Researcher: The target is a MaoC family dehydratase from Gordonia.

Target sequence: MSEQTDVVWTAEEIIDTERVRRYGVVAGDSNAIHTDPEAARAAGLPAPVAHGMLTAGIVLGHATRWATENGFVLAGYDTRFVAPVYVTPGDPARLQLSAKRSRPDRLDISVAVVTEEGTKAVLRPMRVQIAPLDAQ

Starting minibinder: GVFRVRVYARDLGLDAELDDAAAYAFILKLLDRGIAANVEPPERDDAGEPYVTLTLRVPRSVDDDAVREIIRRYRRGELTFDQMLDEIARLL

The two are predicted to dock like this:
């Protein structure tokens, strides 16, 4: 009996302008291109763009909740952005996340934004290092 | 050892609200410094002040008392949150 499916959780997330704004304050990056359509257009963007690291943080937020429930801590991550996430007032972005436990010490987490044409990857699957909380 | 630290919204210059986006920024700050950690969802204390709880795992080779002192300095307002993380990272 060898199961090939190691999916440990899935999640959906909504990113609206307020989430982007609040992240900007905490991260120290409140550039107006992230929240203001006029500033985004002046910078040559079609719409305000969420911080790439906000998307990574959302993924890790789900990972850290899973780790807490399962006796692990997060020890590192590796991410590579492949597409922007645009967010305008009244038009939030929708993300779909799926986490696979590919190794005893690693999660691989897929992230895609939902569009009218289907889903589009935002990151290469994030590799998240996990370690037992109490194993010193 | 394993350490738990409350981080209040007011200590970071946020309004009276913490949400999942703020918590996500915390885990990034910890992991980018090489600190193994979890971040728990926001809660409120008895006075209604919002905070998150961080769980940090620091290797046995690191003196636990040194970590406790850094956390105490943060709690007393002698270090900012980022300064606390920097000081802990230097011990690793």
């Amino acid at each position: 009996m060898s199961e090939q499916t190691d999916v440990v959780w899935t999640a959906e997330e909504i990113i609206d302008t307020e989430r982007v704004r609040r992240y900007g304050v905490v991260a120290g990056d409140s550039n107006a291109i992230h929240t203001d359509p006029e500033a985004a257009r002046a910078a040559g963007l079609p719409a305000p763009v969420a911080h790439g690291m906000l998307t990574a943080g959302i993924v890790l937020g789900h990972a850290t909740r899973w780790a807490t429930e399962n006796g692990f801590v997060l020890a590192g991550y590796d991410t590579r952005f492949v597409a922007p996430v645009y967010v305008t007032p009244g038009d939030p972005a929708r993300l779909q996340l799926s986490a696979k436990r590919s190794r005893p010490d690693r999660l691989d987490i897929s992230v895609a934004v939902v569009t009218e044409e289907g889903t589009k990857a935002v990151l290469r699957p994030m590799r998240v290092q996990i370690a037992p909380l109490d194993a010193q | 050892g394993v350490f738990r630290v409350r981080v209040y919204a007011r200590d970071l210059g946020l309004d009276a609200e913490l949400d999942d986006a703020a918590a996500y920024a915390f885990i990034l700050k910890l992991l980018d410094r090489g600190i193994a950690a979890n971040v728990e969802p926001p809660e409120r204390d008895d006075a209604g002040e919002p905070y998150v709880t961080l769980t940090l795992r620091v290797p046995r080779s690191v003196d636990d008392d040194a970590v406790r002192e850094i956390i105490r300095r943060y709690r007393r307002g002698e270090l900012t949150f980022d300064q606390m993380l920097d000081e802990i990272a230097r011990l690793l």

Modeller: All structures and outcomes here come from comparing computed predictions, not from measurement.

Researcher: In the binder's first helix, Ala21 grazes target Arg19 and Tyr23, while Tyr24 hydrogen-bonds to target Glu13 and rests on Gly57, Ile58 and Gly61. Should A21T+Y24D be considered a gain-of-binding variant?

Modeller: Yes, it gains predicted binding and becomes the baseline. Thr21 hydrogen-bonds to target Arg19 and touches Arg22 and Tyr23, while binder Asp24 forms a salt bridge with that same Arg19. Polar partners probably suit this arginine, though neither swap can be credited alone.

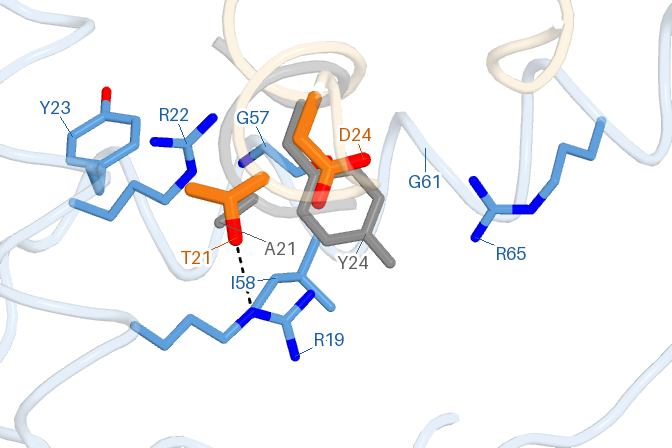
A21T+Y24D near target Arg19, Arg22 and Tyr23, with old side chains gray, new ones orange and target residues blue. Dashes in these pictures mark polar contacts in a single prediction; only those that persist from model to model count as bonds in the text.

Researcher: Binder loop residue Ala36 touches target Ala75, and Ala37, in strand two, pairs backbones with target Leu74. Does A36L+A37L leave binding intact?

Modeller: No, predicted binding suffers badly. Leu37 reaches target Val73 and Leu133, but both original contacts disappear. The added bulk may displace the strand.

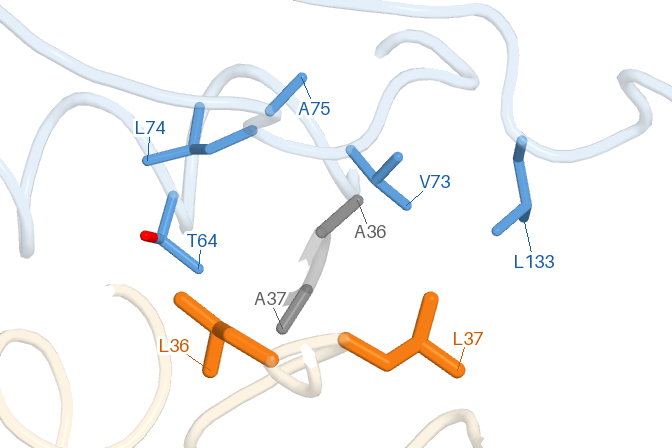
A36L+A37L beside target Val73, Leu74 and Ala75.

Researcher: The binder's helical Leu31 nestles among target Leu60, Leu74, Ala75 and Tyr77. Its strand residue Asn38 hydrogen-bonds to target Thr64, Thr68 and the Phe72 and Leu74 backbones. What happens to affinity with L31R+N38D?

Modeller: Predicted affinity falls sharply. Neither new residue can be placed reliably, so the cost of putting charge into a largely nonpolar patch is only a possible explanation.

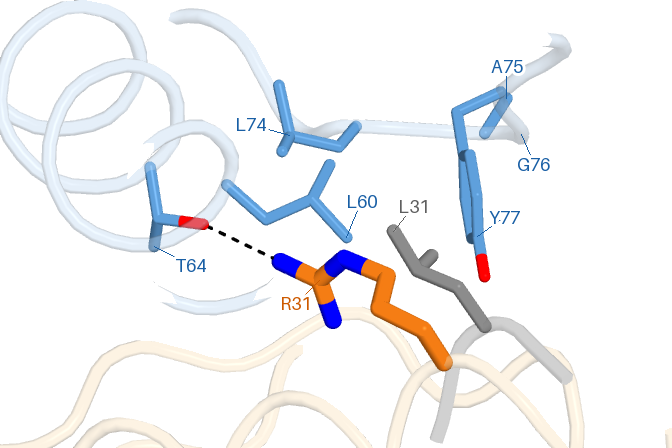
L31R near target Leu60, Leu74 and Tyr77.

Researcher: In the binder helix, Ala22 skims target Val26 and Phe26 has no lasting target contact. Is A22G+F26A a gain-of-binding variant?

Modeller: Yes, modelled binding improves, and this becomes the baseline. Neither new residue holds onto the target, although binder Leu12 now meets target Val26 and binder Leu14 meets target Arg22. The loop may settle differently, but direct contacts don't explain the gain.

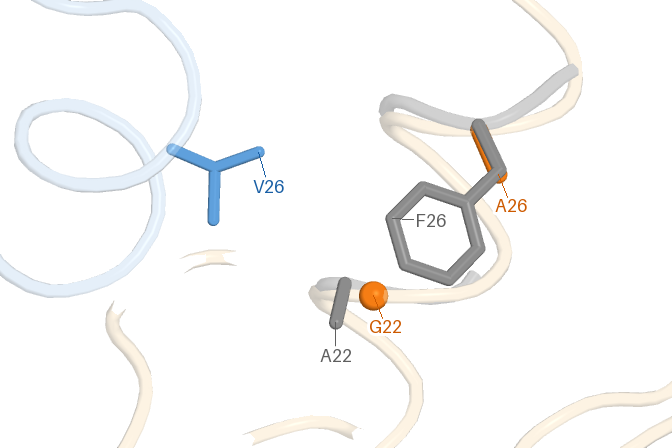
A22G+F26A with target Val26.

Researcher: Does L31H+A36V, changing the leucine in that nonpolar patch and the alanine against target Ala75, leave binding intact?

Modeller: No, it impairs predicted binding. Val36 adds target Val73, but His31 loses target Leu60. The more polar histidine may fit the patch less well.

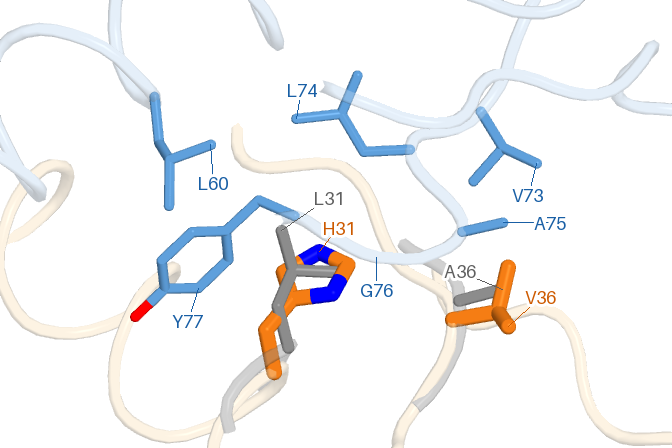
L31H+A36V among target Leu60, Val73 and Ala75.

Researcher: In the binder's loops, Leu14 lies against target Arg22 and Val26, and Ile35 brushes target Leu74. What does L14F+I35L do to affinity?

Modeller: Computed affinity falls. Both positions keep their partners, but binder Leu12 leaves target Val26 and binder Asp15 loses its salt bridge to target Arg22. The larger ring may disturb its loop neighbours.

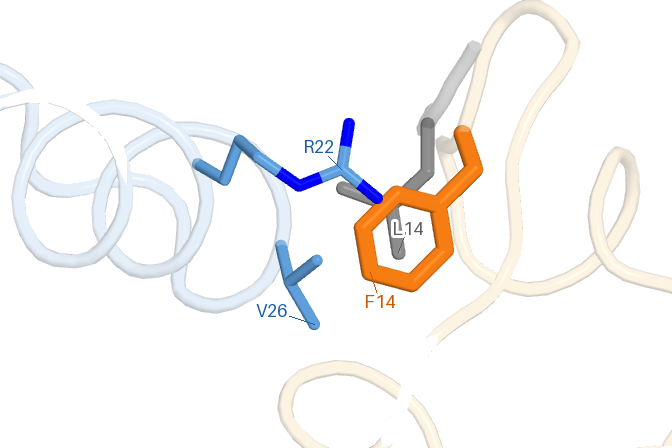
L14F against target Arg22 and Val26.

Researcher: Binder Leu12 touches target Val26, and its loop neighbour Gly13 grazes target Val25. Does L12I+G13V gain binding?

Modeller: No, it loses binding in the prediction. Both new residues only skim the target, and binder Leu14 loses target Arg22. Branching near the backbone perhaps reshapes the loop.

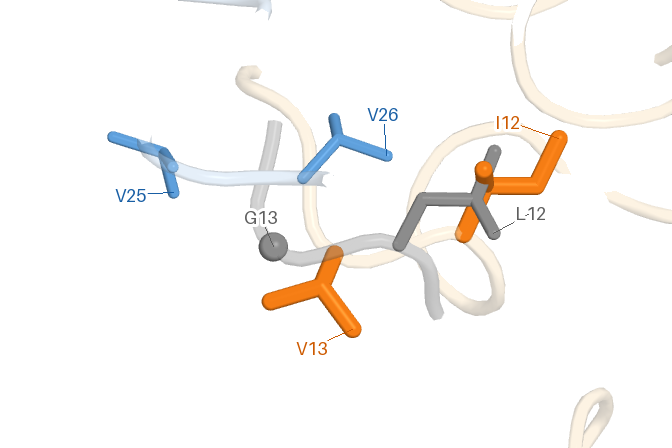
L12I+G13V near target Val25 and Val26.

Researcher: Binder loop residue Asp19 forms a salt bridge with target Arg22, and the backbone of binder Val39, in strand two, hydrogen-bonds to target Thr64. Does binding survive D19E+V39Q intact?

Modeller: No, modelled binding is severely impaired. Gln39 keeps the backbone bond, but Glu19 has no stable partner, and binder Asp15 also loses target Arg22. Those salt bridges may depend on precise reach.

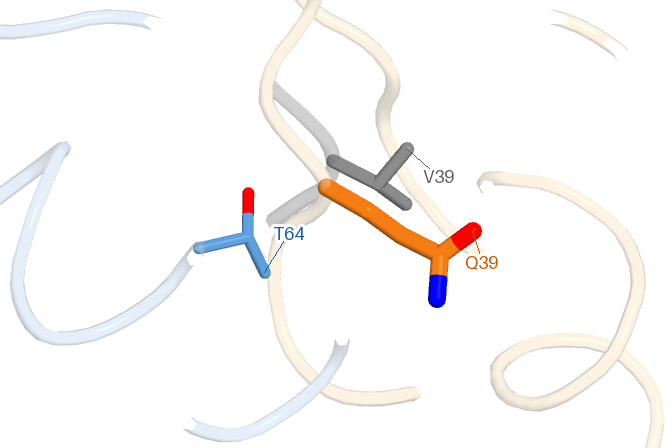
V39Q beside target Thr64.

Researcher: Binder Ala36 contacts target Ala75, while Thr55, in the binder's fourth strand, just reaches target Leu133. What happens to affinity with A36K+T55G?

Modeller: Predicted affinity holds steady, so the baseline stays. Lys36 still touches target Ala75, and Gly55 makes no lasting contact. Lysine's flexible stem can apparently stand in for alanine.

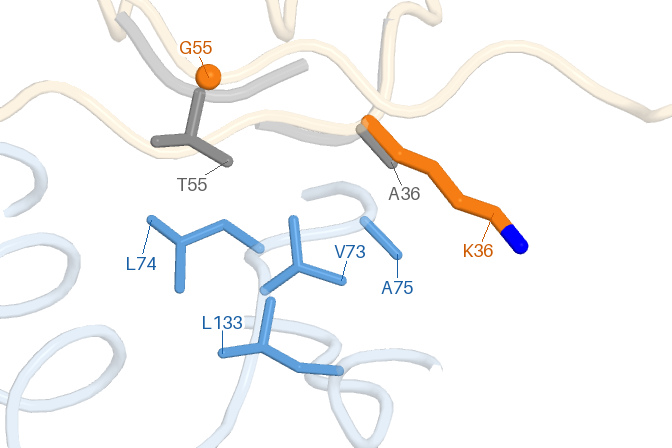
A36K+T55G with target Ala75 and Leu133.

Researcher: The binder's helical Asp20 sits near the like charge of target Glu13, and its loop residue Pro41 leans on target Arg65. Should D20S+P41F count as a gain?

Modeller: No, it is predicted to be neutral and isn't kept. Ser20 hydrogen-bonds to target Arg19, and Phe41 retains target Arg65. The seemingly better chemistry brings no net benefit.

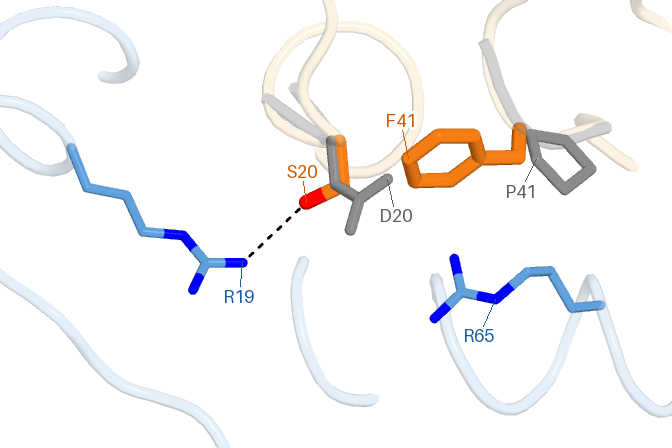
D20S+P41F near target Arg19 and Arg65.

Researcher: Binder Leu12 meets target Val26, and Leu28, in the binder helix, meets target Met53 and Tyr77. Does L12M+L28I leave binding intact?

Modeller: Yes, computed binding is essentially untouched, and the baseline stands. Met12 keeps target Val26, while Ile28 touches target Tyr23, Met53 and Gly57. Similar-sized hydrophobic residues seem acceptable here.

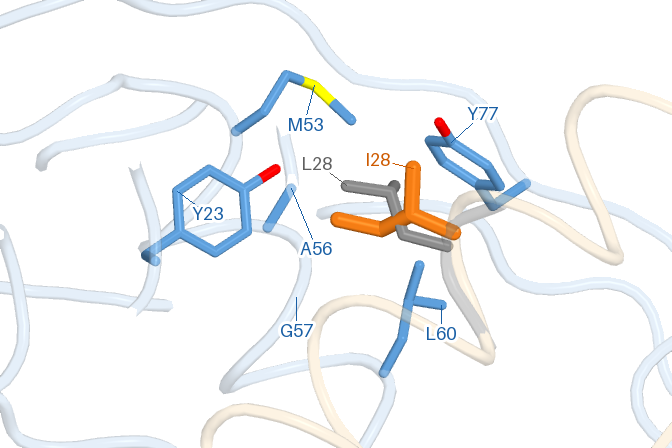
L28I among target Tyr23, Met53 and Gly57.

Researcher: Binder Asp24 pairs with target Arg19, and binder Asn38 hydrogen-bonds to target Thr64, Thr68 and Phe72. How does affinity respond to D24Y+N38D?

Modeller: It drops steeply in the prediction. Tyr24 regains target Glu13 at the expense of the salt bridge, and Asp38 loses the hydrogen bonds. Aspartate lacks asparagine's donor group, which could matter in both variants containing N38D.

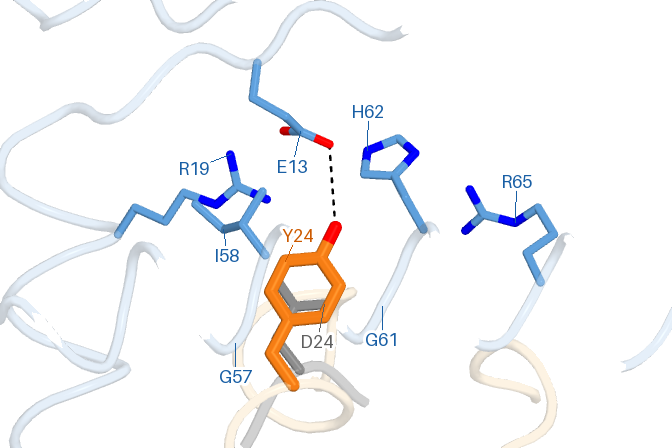
D24Y near target Glu13, Arg19 and Gly61.

Researcher: The binder's helical Ile27 sits against target Leu60, Thr64 and Leu74, and its Ala37 bonds to that Leu74's backbone. Is I27D+A37I a gain-of-binding variant?

Modeller: No, the predicted loss is large. Ile37 keeps the backbone bond. Asp27 leaves both leucines and hydrogen-bonds to target Thr64, while binder Asn38 loses its bond there. Lost hydrophobic contact probably contributes.

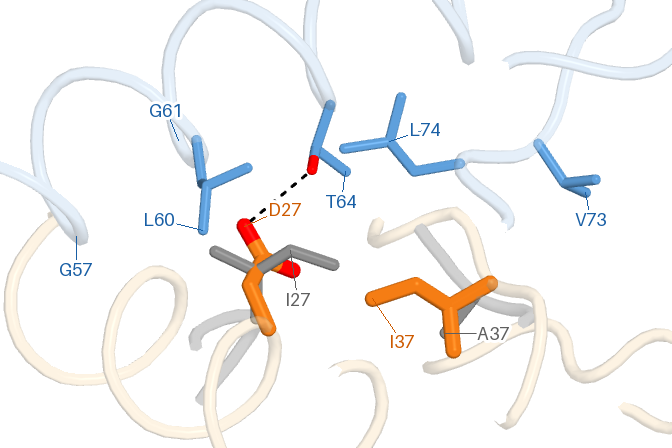
I27D+A37I beside target Leu60, Thr64 and Leu74.

Researcher: Does L14P+I27A preserve binding, given that it changes the same isoleucine and the leucine on target Arg22 and Val26?

Modeller: No, expected binding is much weaker. Pro14 merely brushes target Val25, and Ala27 hardly reaches target Leu60. Both patches are probably left underfilled.

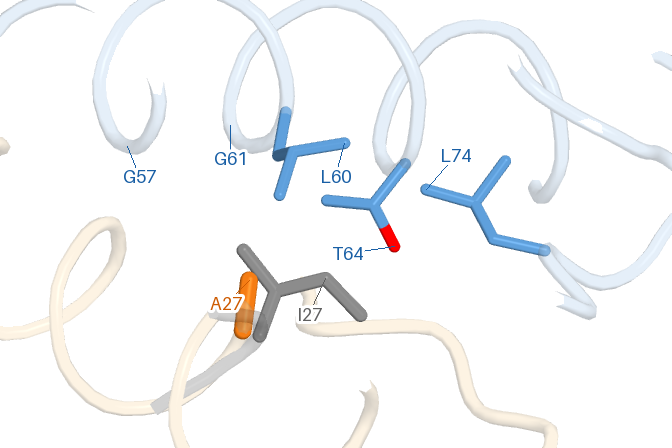
I27A facing target Leu60, Thr64 and Leu74.

Researcher: In the binder's loops, Asp15 pairs with target Arg22 near Glu18, and Arg60 touches target Gln136. What happens to affinity with D15E+R60L?

Modeller: Modelled affinity holds steady, leaving the baseline unchanged. Glu15 switches to target Arg21, and Leu60 keeps target Gln136. One salt bridge may replace the other.

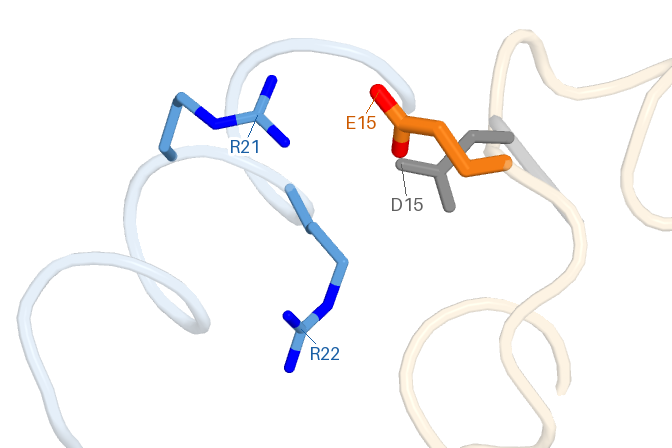
D15E beside target Arg21 and Arg22.

Researcher: Binder Asp20 lies near target Glu13, and binder Leu31 touches target Leu60, Leu74, Ala75 and Tyr77. Does D20S+L31I gain binding?

Modeller: No, it loses predicted binding. Ser20 again bonds to target Arg19, while Ile31 trades target Leu60 for Gly76. Since D20S appeared in a neutral variant, isoleucine's shape is the likelier cause.

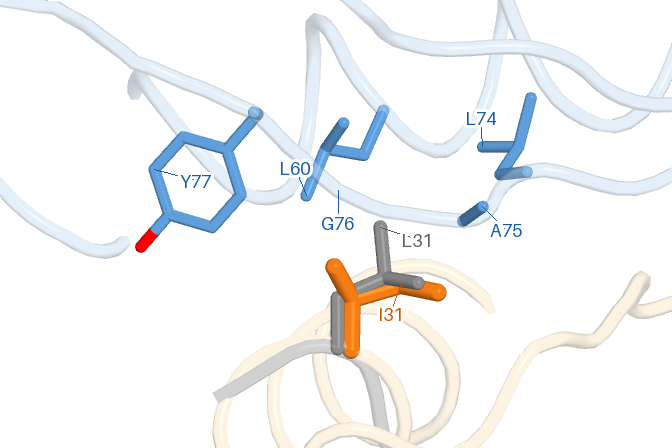
L31I among target Leu60, Gly76 and Tyr77.

Researcher: Binder Leu28 contacts target Met53 and Tyr77, and binder Ala37 pairs with target Leu74. Does L28Y+A37M leave binding intact?

Modeller: No, it greatly impairs computed binding. Those contacts persist and Tyr28 adds a hydrogen bond to target Tyr23, but binder Leu12, Leu14 and Asp15 lose contacts. Extra bulk may shift the binder.

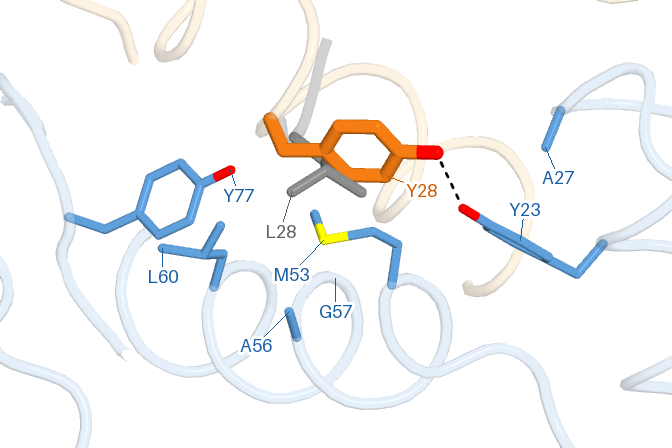
L28Y among target Tyr23, Met53 and Tyr77.

Researcher: Which design comes out best overall?

Modeller: The baseline carrying A21T+A22G+Y24D+F26A, which is predicted to bind far better than the start.

Its sequence: GVFRVRVYARDLGLDAELDDTGADAAILKLLDRGIAANVEPPERDDAGEPYVTLTLRVPRSVDDDAVREIIRRYRRGELTFDQMLDEIARLL

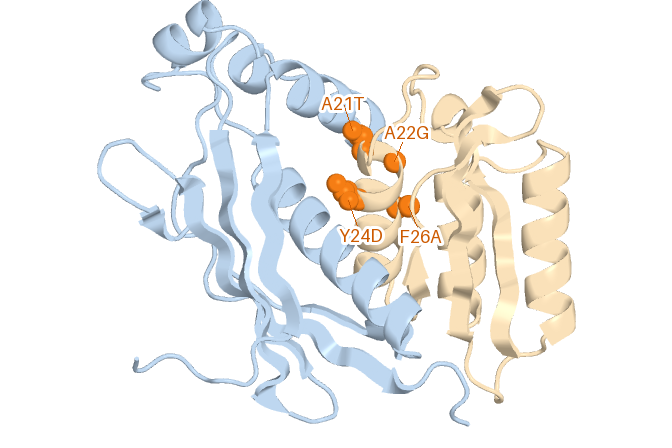
The final complex, with the target pale blue, the binder pale orange and side chains changed from the start as orange spheres.

Researcher: What does this target want from a binder?

Modeller: The predictions favor hydrophobic helix residues against target Met53, Leu60, Leu74 and Tyr77: isoleucine at binder position 27, leucine or isoleucine at 28, and leucine at 31. Alongside, they favor a small binder Ala37 pairing backbones with target Leu74, and the amide of binder Asn38 bonding to target Thr64, Thr68 and Phe72.

Around target Arg19 and Arg22, they favor the binder's short acidic or polar Asp19, Thr21 and Asp24. Binder Leu12 and Leu14 cover target Val26, and small residues at binder positions 22 and 26 may help indirectly.

They argue against charge at binder positions 27, 31 and 38, bulk at 37, and a ring at 14 or 28. Because the swaps all come in pairs, each single-position preference remains an inference.